Editing a minibinder against the ribonuclease P protein

The target is the protein component of ribonuclease P, the enzyme that trims transfer RNA precursors, from a bacterium of the Terrabacteria group. The binder is an 81-residue helical miniprotein. All structures and binding outcomes here are computed, and none has been checked by experiment.

Target sequence: MLPGQYRLKNKKAFDATYRNHKIVSDSVITIYCGKSKKDSSLPTRFGFVVSKKYNKRAVKRNRIKRLMRECVRLAIKEKKLDKLNNYMSFIIMPKVSENSFKLKLKDVENSFYKLIQKIK

Starting binder: SRRLREARRRISALERRVRANPGDPEGYRIKARLEETVLDILPEINRRFGDDFGDGWADALQDIHEAFEALDRILNILRNA

Predicted complex (target, then binder):
């Protein structure tokens, strides 16, 4: 479970992240990147948004949300987030696709790390 | 929201317009204005849902995201003109 300290706390934090408008995506997920940190000691926070357009069944929406949270949790635990630590926040949204129900943690992880390296 | 539906309609119209004429002299200006409109709608949505991070809010954010995707497609057309 992703610790609360790494979660976006309110709607203003979501707004700020979207407003920064730095976006990377592939066939699995889209990542919105927030502002760069002014102070490296500030926490990086994550938001996860899954709409009914992705899947009308709540169980499926909760599953992809859990996969995305676990991806970030492992990245933090294994200290694979050096580049992510440069930013205040991220929002992760799954792509709407016909094959989204077949996704596994490894699929989300592969996309996550690939996309993070593309953030300039 | 009605404001977002209207903005998305105008974005769709702009996409058709720039596909028909990628060198449209007004393309960048209209795209920039529509982008600001979508960004201004975002806090309205979040105020409407307050502390509710449920399905309704997520659906509204998906609509915002799709508007951003369309604006990005428009930008790519304009750049390659």
């Amino acid at each position: 479970m992703l610790p609360g300290q790494y979660r976006l706390k309110n709607k203003k934090a979501f707004d700020a992240t979207y407003r920064n408008h730095k976006i990377v995506s592939d066939s699995v997920i889209t990542i919105y990147c927030g502002k760069s940190k002014k102070d490296s000691s500030l926490p990086t926070r994550f938001g996860f948004v899954v709409s009914k357009k992705y899947n009308k069944r709540a169980v499926k929406r909760n599953r992809i949300k859990r996969l995305m949270r676990e991806c970030v949790r492992l990245a933090i635990k294994e200290k694979k987030l050096d580049k992510l630590n440069n930013y205040m926040s991220f929002i992760i949204m799954p792509k709407v696709s016909e094959n989204s129900f077949k996704l596994k943690l490894k699929d989300v992880e592969n996309s996550f790390y690939k996309l993070i390296q593309k953030i300039k | 929201s009605r404001r977002l539906r209207e903005a998305r309609r105008r974005i769709s119209a702009l996409e058709r317009r720039v596909r028909a004429n990628p060198g449209d002299p007004e393309g960048y200006r209209i795209k920039a204005r529509l982008e600001e409109t979508v960004l201004d709608i975002l806090p309205e949505i979040n105020r409407r849902f307050g502390d509710d991070f449920g399905d309704g809010w997520a659906d509204a954010l998906q609509d915002i995201h799709e508007a951003f995707e369309a604006l990005d497609r428009i930008l790519n057309i304009l750049r390659n003109a």

The site on the target includes a helix bearing Lys11, Phe14, Asp15, Tyr18 and Arg19, strands bearing Thr30, Tyr32, Val49 and Met93, and loops bearing His21, Ser51, Lys52 and Lys53. The binder faces it with its second and third helices and the loop between them. Each round edits the parent sequence, meaning the best design so far, and is judged against it.

Round 1. Problem: Is predicted binding lower or higher after F53V? Solution: Much lower. In the binder's loop, Phe53 lies against the target's Asn10, Lys11 and Phe14, whereas valine reaches only Lys11. The salt bridge from binder Asp59 to target Lys52 also disappears. The ring probably covers a surface too broad for a short, branched side chain.

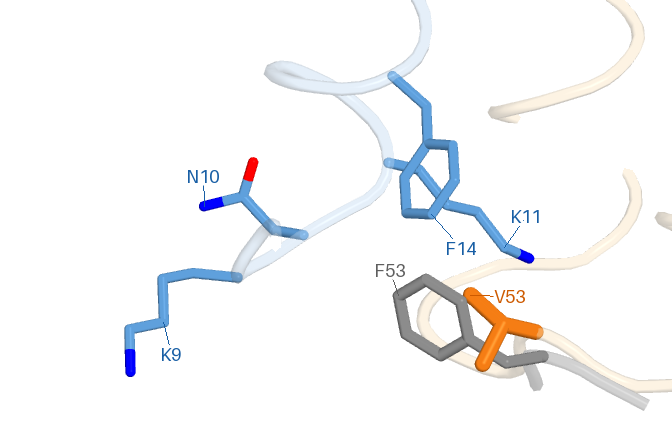
F53V beside target Lys9, Asn10, Lys11 and Phe14, with the old side chain gray, the new one orange and target residues blue. Only one of the repeated predictions is pictured each time, with dashes for its possible hydrogen bonds; a bond that most other predictions lack is treated as absent in the text.

Round 2. Problem: Say whether E35Q is expected to hurt or help binding. Solution: It helps. Glu35, in the binder's second helix, hydrogen-bonds to the target's His21. Glutamine keeps that bond and also settles against the histidine. A neutral amide may be easier to tuck in here than a carboxylate, which is costly to strip of water. E35Q joins the parent sequence.

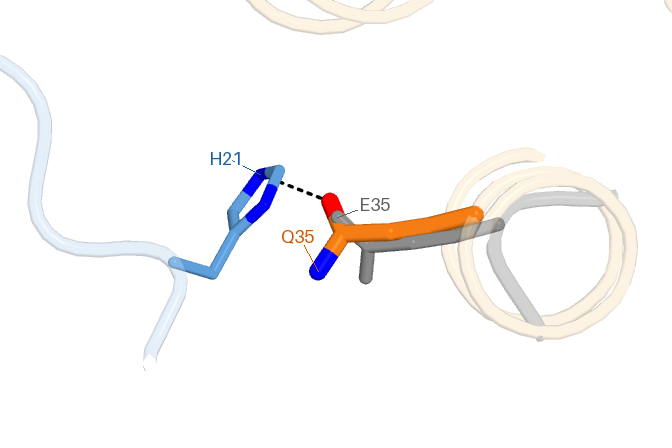
E35Q beside target His21.

Round 3. Problem: Does H65Y make this a better or a worse binder in the model? Solution: A far worse one. His65, in the binder's third helix, rests on the target's Thr30, Tyr32 and Met93 and hydrogen-bonds to Tyr32. Tyrosine keeps those neighbors but bonds to Thr30 instead. Elsewhere the binder gains a salt bridge to Lys53 but loses those to Arg19 and Lys52, along with a hydrogen bond to Ser51. The longer ring may unseat the helix.

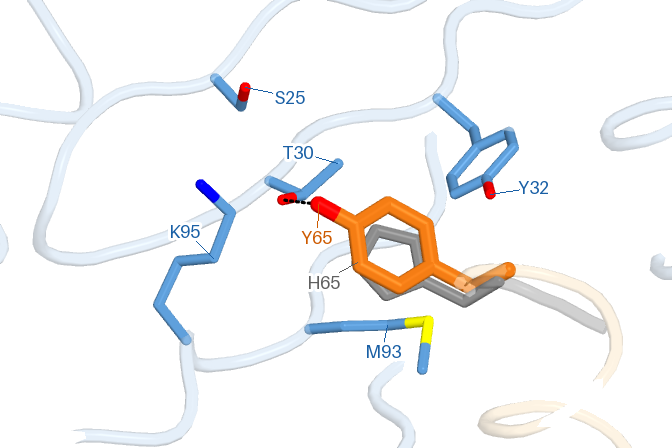
H65Y with target Ser25, Thr30, Tyr32, Met93 and Lys95.

Round 4. Problem: Tell me plainly whether L61Y helps or harms predicted binding. Solution: It harms it greatly. Leu61, in the binder's third helix, fits against the target's Tyr18 and Val49. Tyrosine leaves Val49, meets Phe14 and forms hydrogen bonds with Asp15 and Tyr18, while binder Asp40 loses its salt bridge to target Arg19. The new bonds apparently cannot make up for forcing a large, polar-tipped ring into a hydrophobic spot.

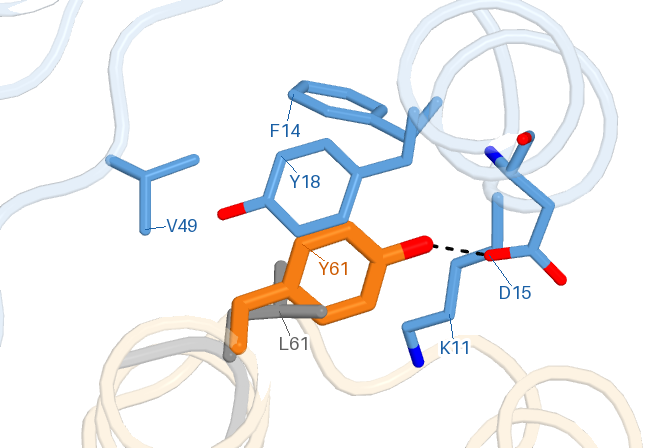
L61Y among target Lys11, Phe14, Asp15, Tyr18 and Val49.

Round 5. Problem: Does Q62L reduce predicted binding? Solution: Yes, sharply. Gln62, in the binder's third helix, lies along the target's Ser51 and Lys53 and hydrogen-bonds to Ser51. Leucine adds contact with Met93 but cannot make that bond. Binder Asp59 takes up Ser51 instead, yet the binder's polar links to His21 and Arg19 are lost. This position seems to need an amide more than extra hydrophobic surface.

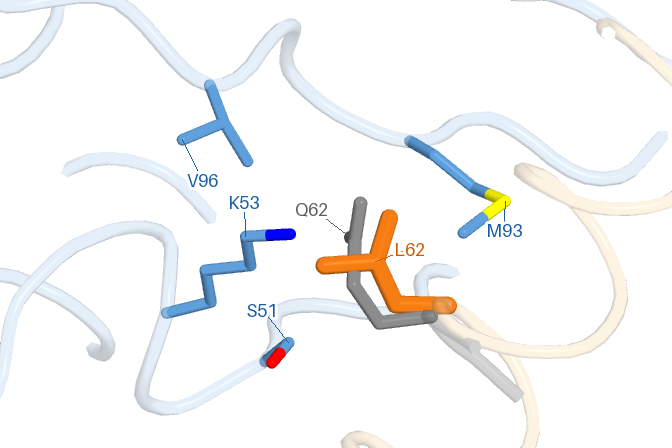
Q62L near target Ser51, Lys53, Met93 and Val96.

Round 6. Problem: Does L42F strengthen the binder's modelled hold on the target? Solution: No, the hold weakens. Leu42, in the binder's second helix, touches the target's Tyr18, and so does phenylalanine. The contacts do not explain the decline, though the rigid ring may fit less comfortably.

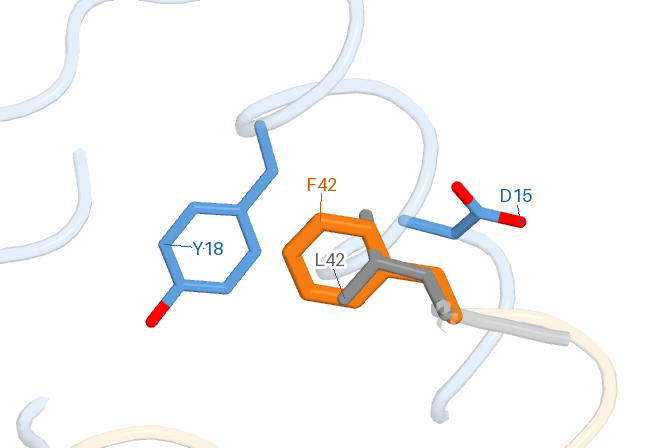
L42F beside target Asp15 and Tyr18.

Round 7. Problem: Is computed binding lower or higher after A58Y? Solution: Lower. Ala58, in the binder's third helix, only grazes the target's Val49, Val50 and Ser51. Tyrosine presses against both valines, and the binder gains contacts with Tyr18 and Arg19. However, binder Trp57 loses Val49, Asp59 loses its salt bridge to Lys52, and His65 loses Thr30. The added bulk seems to displace useful neighbors.

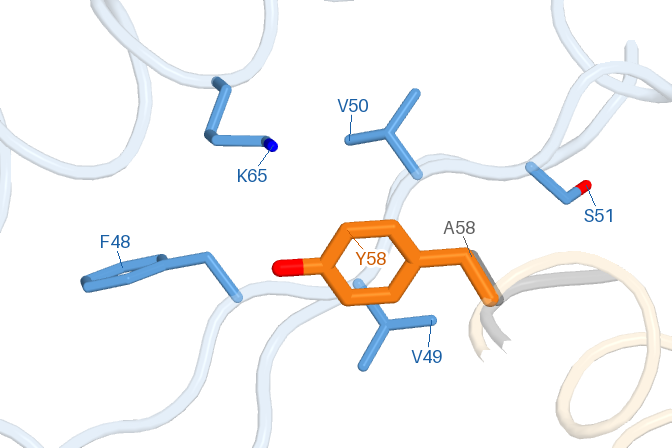
A58Y with target Phe48, Val49, Val50, Ser51 and Lys65.

Round 8. Problem: Say whether F49I hurts or helps binding in the prediction. Solution: It hurts. At the end of the binder's second helix, either side chain merely brushes the target's Lys11, and binder Leu42 even gains contact with target Asp15. The interface offers no clear explanation. Phe49 may instead support the binder's own fold.

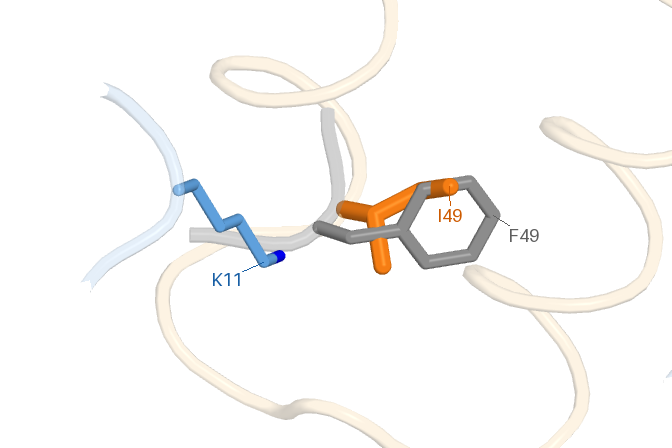
F49I beside target Lys11.

Round 9. Problem: Would you expect W57F to give a better or a worse binder? Solution: A worse one, by prediction. Trp57, early in the binder's third helix, spans the target's Lys11, Phe14 and Val49. Phenylalanine keeps Lys11 and Phe14 but falls short of Val49. Tryptophan's larger ring system probably matters because it reaches from the target's helix across to its strand.

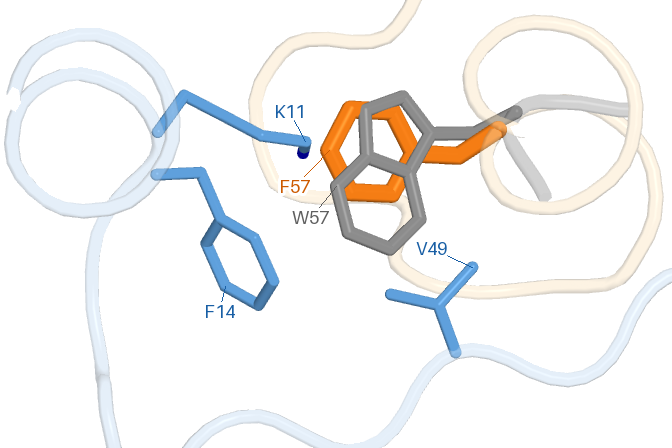
W57F with target Lys11, Phe14 and Val49.

Round 10. Problem: Tell me plainly whether F68L helps or harms modelled binding. Solution: It helps. Phe68, in the binder's third helix, contacts the target's His21 and Tyr32. Leucine keeps both and adds Tyr18. On the binder's second helix, Leu39 now meets Tyr18 and Leu42 meets Asp15. The smaller, more flexible side chain may let both helices sit closer around Tyr18. F68L is carried forward alongside E35Q.

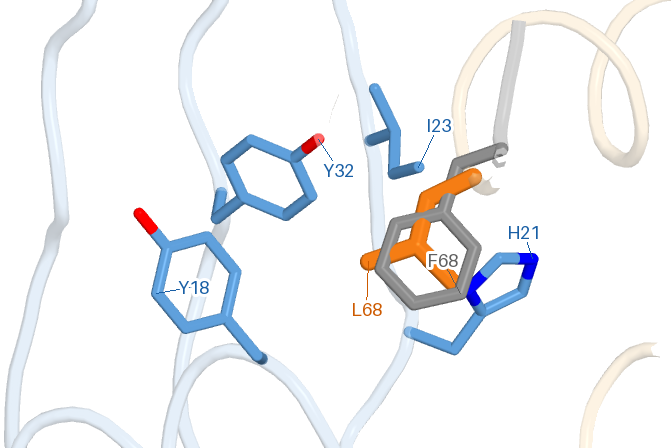
F68L among target Tyr18, His21, Ile23 and Tyr32.

Round 11. Problem: Does L39W reduce computed binding? Solution: Yes, by a wide margin. Leu39, in the binder's second helix, nestles against the target's Tyr18 and Arg19. Tryptophan stays with Arg19, keeping a backbone hydrogen bond, but trades Tyr18 for His21. Binder Asp40 loses its salt bridge to Arg19, and Gln62 lets go of Lys53 and its bond to Ser51. A new salt bridge from binder Asp63 to Lys53 does not compensate. The indole is probably too bulky here.

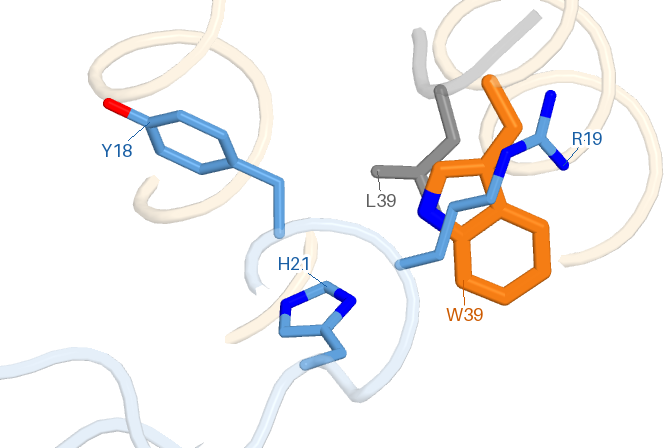
L39W with target Tyr18, Arg19 and His21.

Round 12. Problem: Is L42A predicted to strengthen the binder's grip? Solution: No, the grip becomes much weaker. Binder Leu42 now covers the target's Asp15 and Tyr18, while alanine scarcely reaches Asp15. Binder Pro43 and Asn46 close in on Asp15, but Leu68 loses Tyr18. Since phenylalanine also fares poorly at position 42, the likely requirement is leucine's intermediate size and shape.

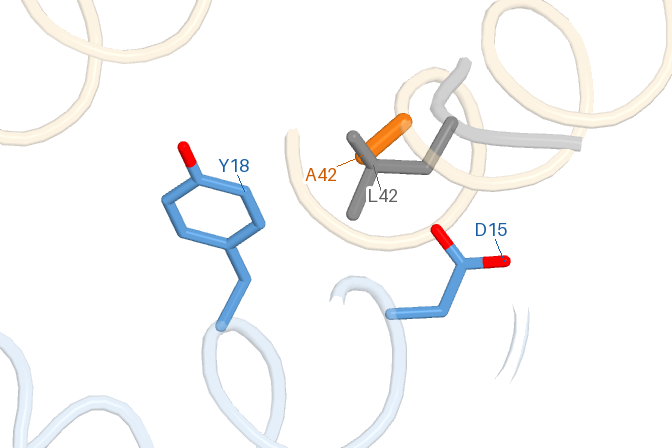
L42A beside target Asp15 and Tyr18.

Round 13. Problem: Is modelled binding lower or higher after P43E? Solution: Higher. Pro43, in the binder's second helix, has little contact with the target's Asp15 and Arg19. Glutamate forms a salt bridge with Arg19 and lies against Asp15, despite their like charges, while binder Leu39 loses its backbone hydrogen bond to Arg19. The salt bridge plausibly outweighs those costs, and removing proline may also steady the helix. The parent sequence now carries E35Q/P43E/F68L.

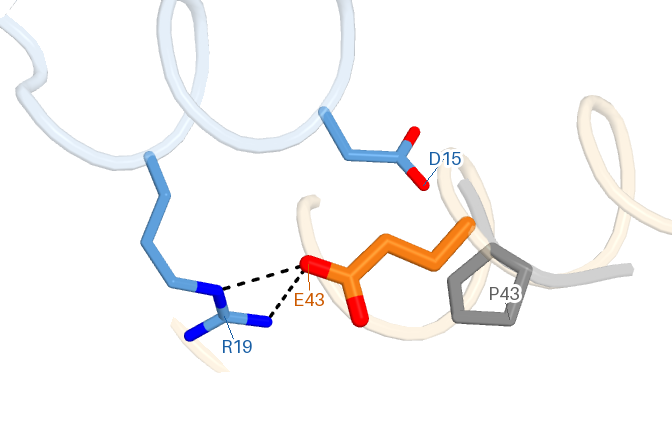
P43E near target Asp15 and Arg19.

Round 14. Problem: Say whether L71V hurts or helps predicted binding. Solution: Neither. Leu71, in the binder's third helix, skims the target's His21. Valine makes firmer contact, but binder Gln35 loses its hydrogen bond to that histidine. Gains and losses elsewhere also appear to balance, and the parent sequence keeps Leu71.

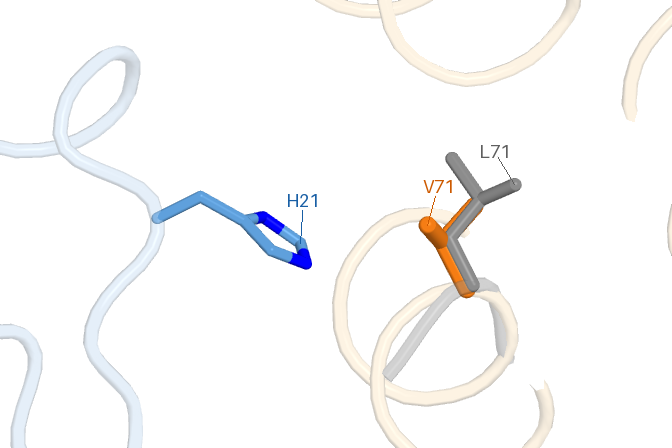
L71V beside target His21.

Round 15. Problem: Does the model make D55T a better or a worse binder? Solution: Neither; it stays comparable. Asp55, at the start of the binder's third helix, forms a salt bridge with the target's Arg61. Threonine gives this up and leans on Lys52, which gains a salt bridge from binder Asp59. One charge pair may be standing in for another. The edit is not kept.

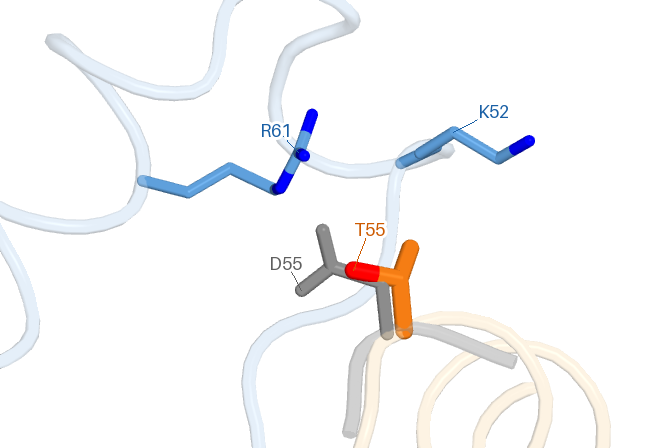
D55T with target Lys52 and Arg61.

Round 16. Problem: Tell me plainly whether E69A helps or harms computed binding. Solution: Neither, really. Glu69, in the binder's third helix, sits at the fringe of the target's Thr30, Tyr32 and Lys95, and alanine remains only loosely near Tyr32. Binder His65 switches its hydrogen bond from Tyr18 to Tyr32. The glutamate appears to contribute little, and the parent sequence is unchanged.

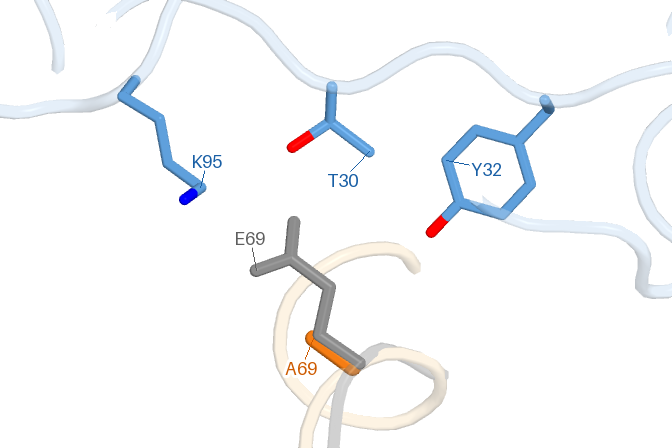
E69A near target Thr30, Tyr32 and Lys95.

Round 17. Problem: Is R2E expected to reduce binding? Solution: No, predicted binding holds. Position 2, in the binder's first helix, makes no lasting contact with the target as either arginine or glutamate. Reversing a charge away from the interface seems to matter little, even against this basic target. Arg2 stays.

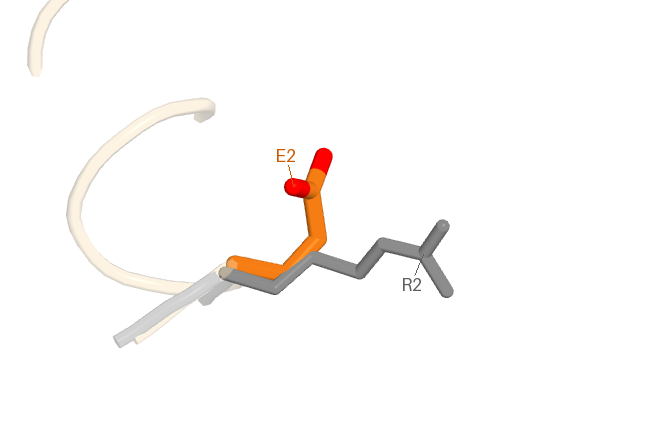
R2E, with no target residue close enough to be drawn.

Round 18. Problem: Does L68V strengthen the binder's predicted hold? Solution: No, it loosens it. Binder Leu68 touches the target's Tyr18, His21 and Tyr32, and valine loses Tyr18. Binder His65 also leaves Tyr18, but it does so after D55T and E69A without penalty. Of phenylalanine, leucine and valine at position 68, only leucine engages Tyr18, which may be why it does best.

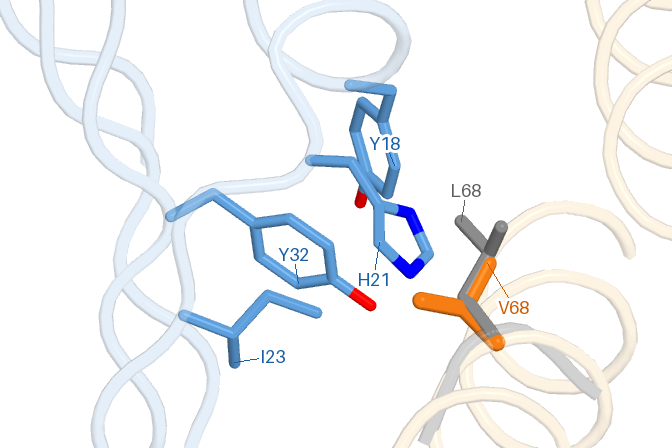
L68V among target Tyr18, His21, Ile23 and Tyr32.

The best design overall is E35Q/P43E/F68L, from round 13. It is predicted to bind far better than the starting binder, and its interface is modelled with confidence.

Final binder: SRRLREARRRISALERRVRANPGDPEGYRIKARLQETVLDILEEINRRFGDDFGDGWADALQDIHEALEALDRILNILRNA

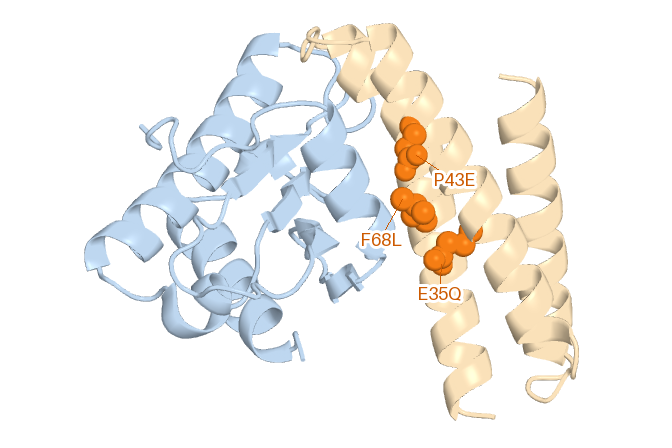
The whole final complex, with the target pale blue, the binder pale orange and the side chains that differ from the start as orange spheres.

What does this target want from a binder? The predictions favor leucines at binder positions 39, 42, 61 and 68, gathered around the target's Tyr18. They favor large aromatics by the target's Lys11 and Phe14, namely binder Phe53 and Trp57, the latter also reaching Val49. Among the binder's polar residues, they favor Gln35 at the target's His21, Gln62 at Ser51, His65 by Tyr18 and Tyr32, and Glu43 at Arg19, which also pairs with binder Glu36 and Asp40.

The predictions argue against bulkier aromatics at binder positions 39, 42, 58, 61 and 65, against smaller side chains than the final ones at 42, 53, 57 and 68, and against leucine at 62. They also prefer Phe49 to isoleucine, despite its slight contact with the target. Binder positions 2, 55, 69 and 71 tolerate the edits tried. Throughout, the predictions favor side chains that fit without disturbing their neighbors over those that simply add contacts.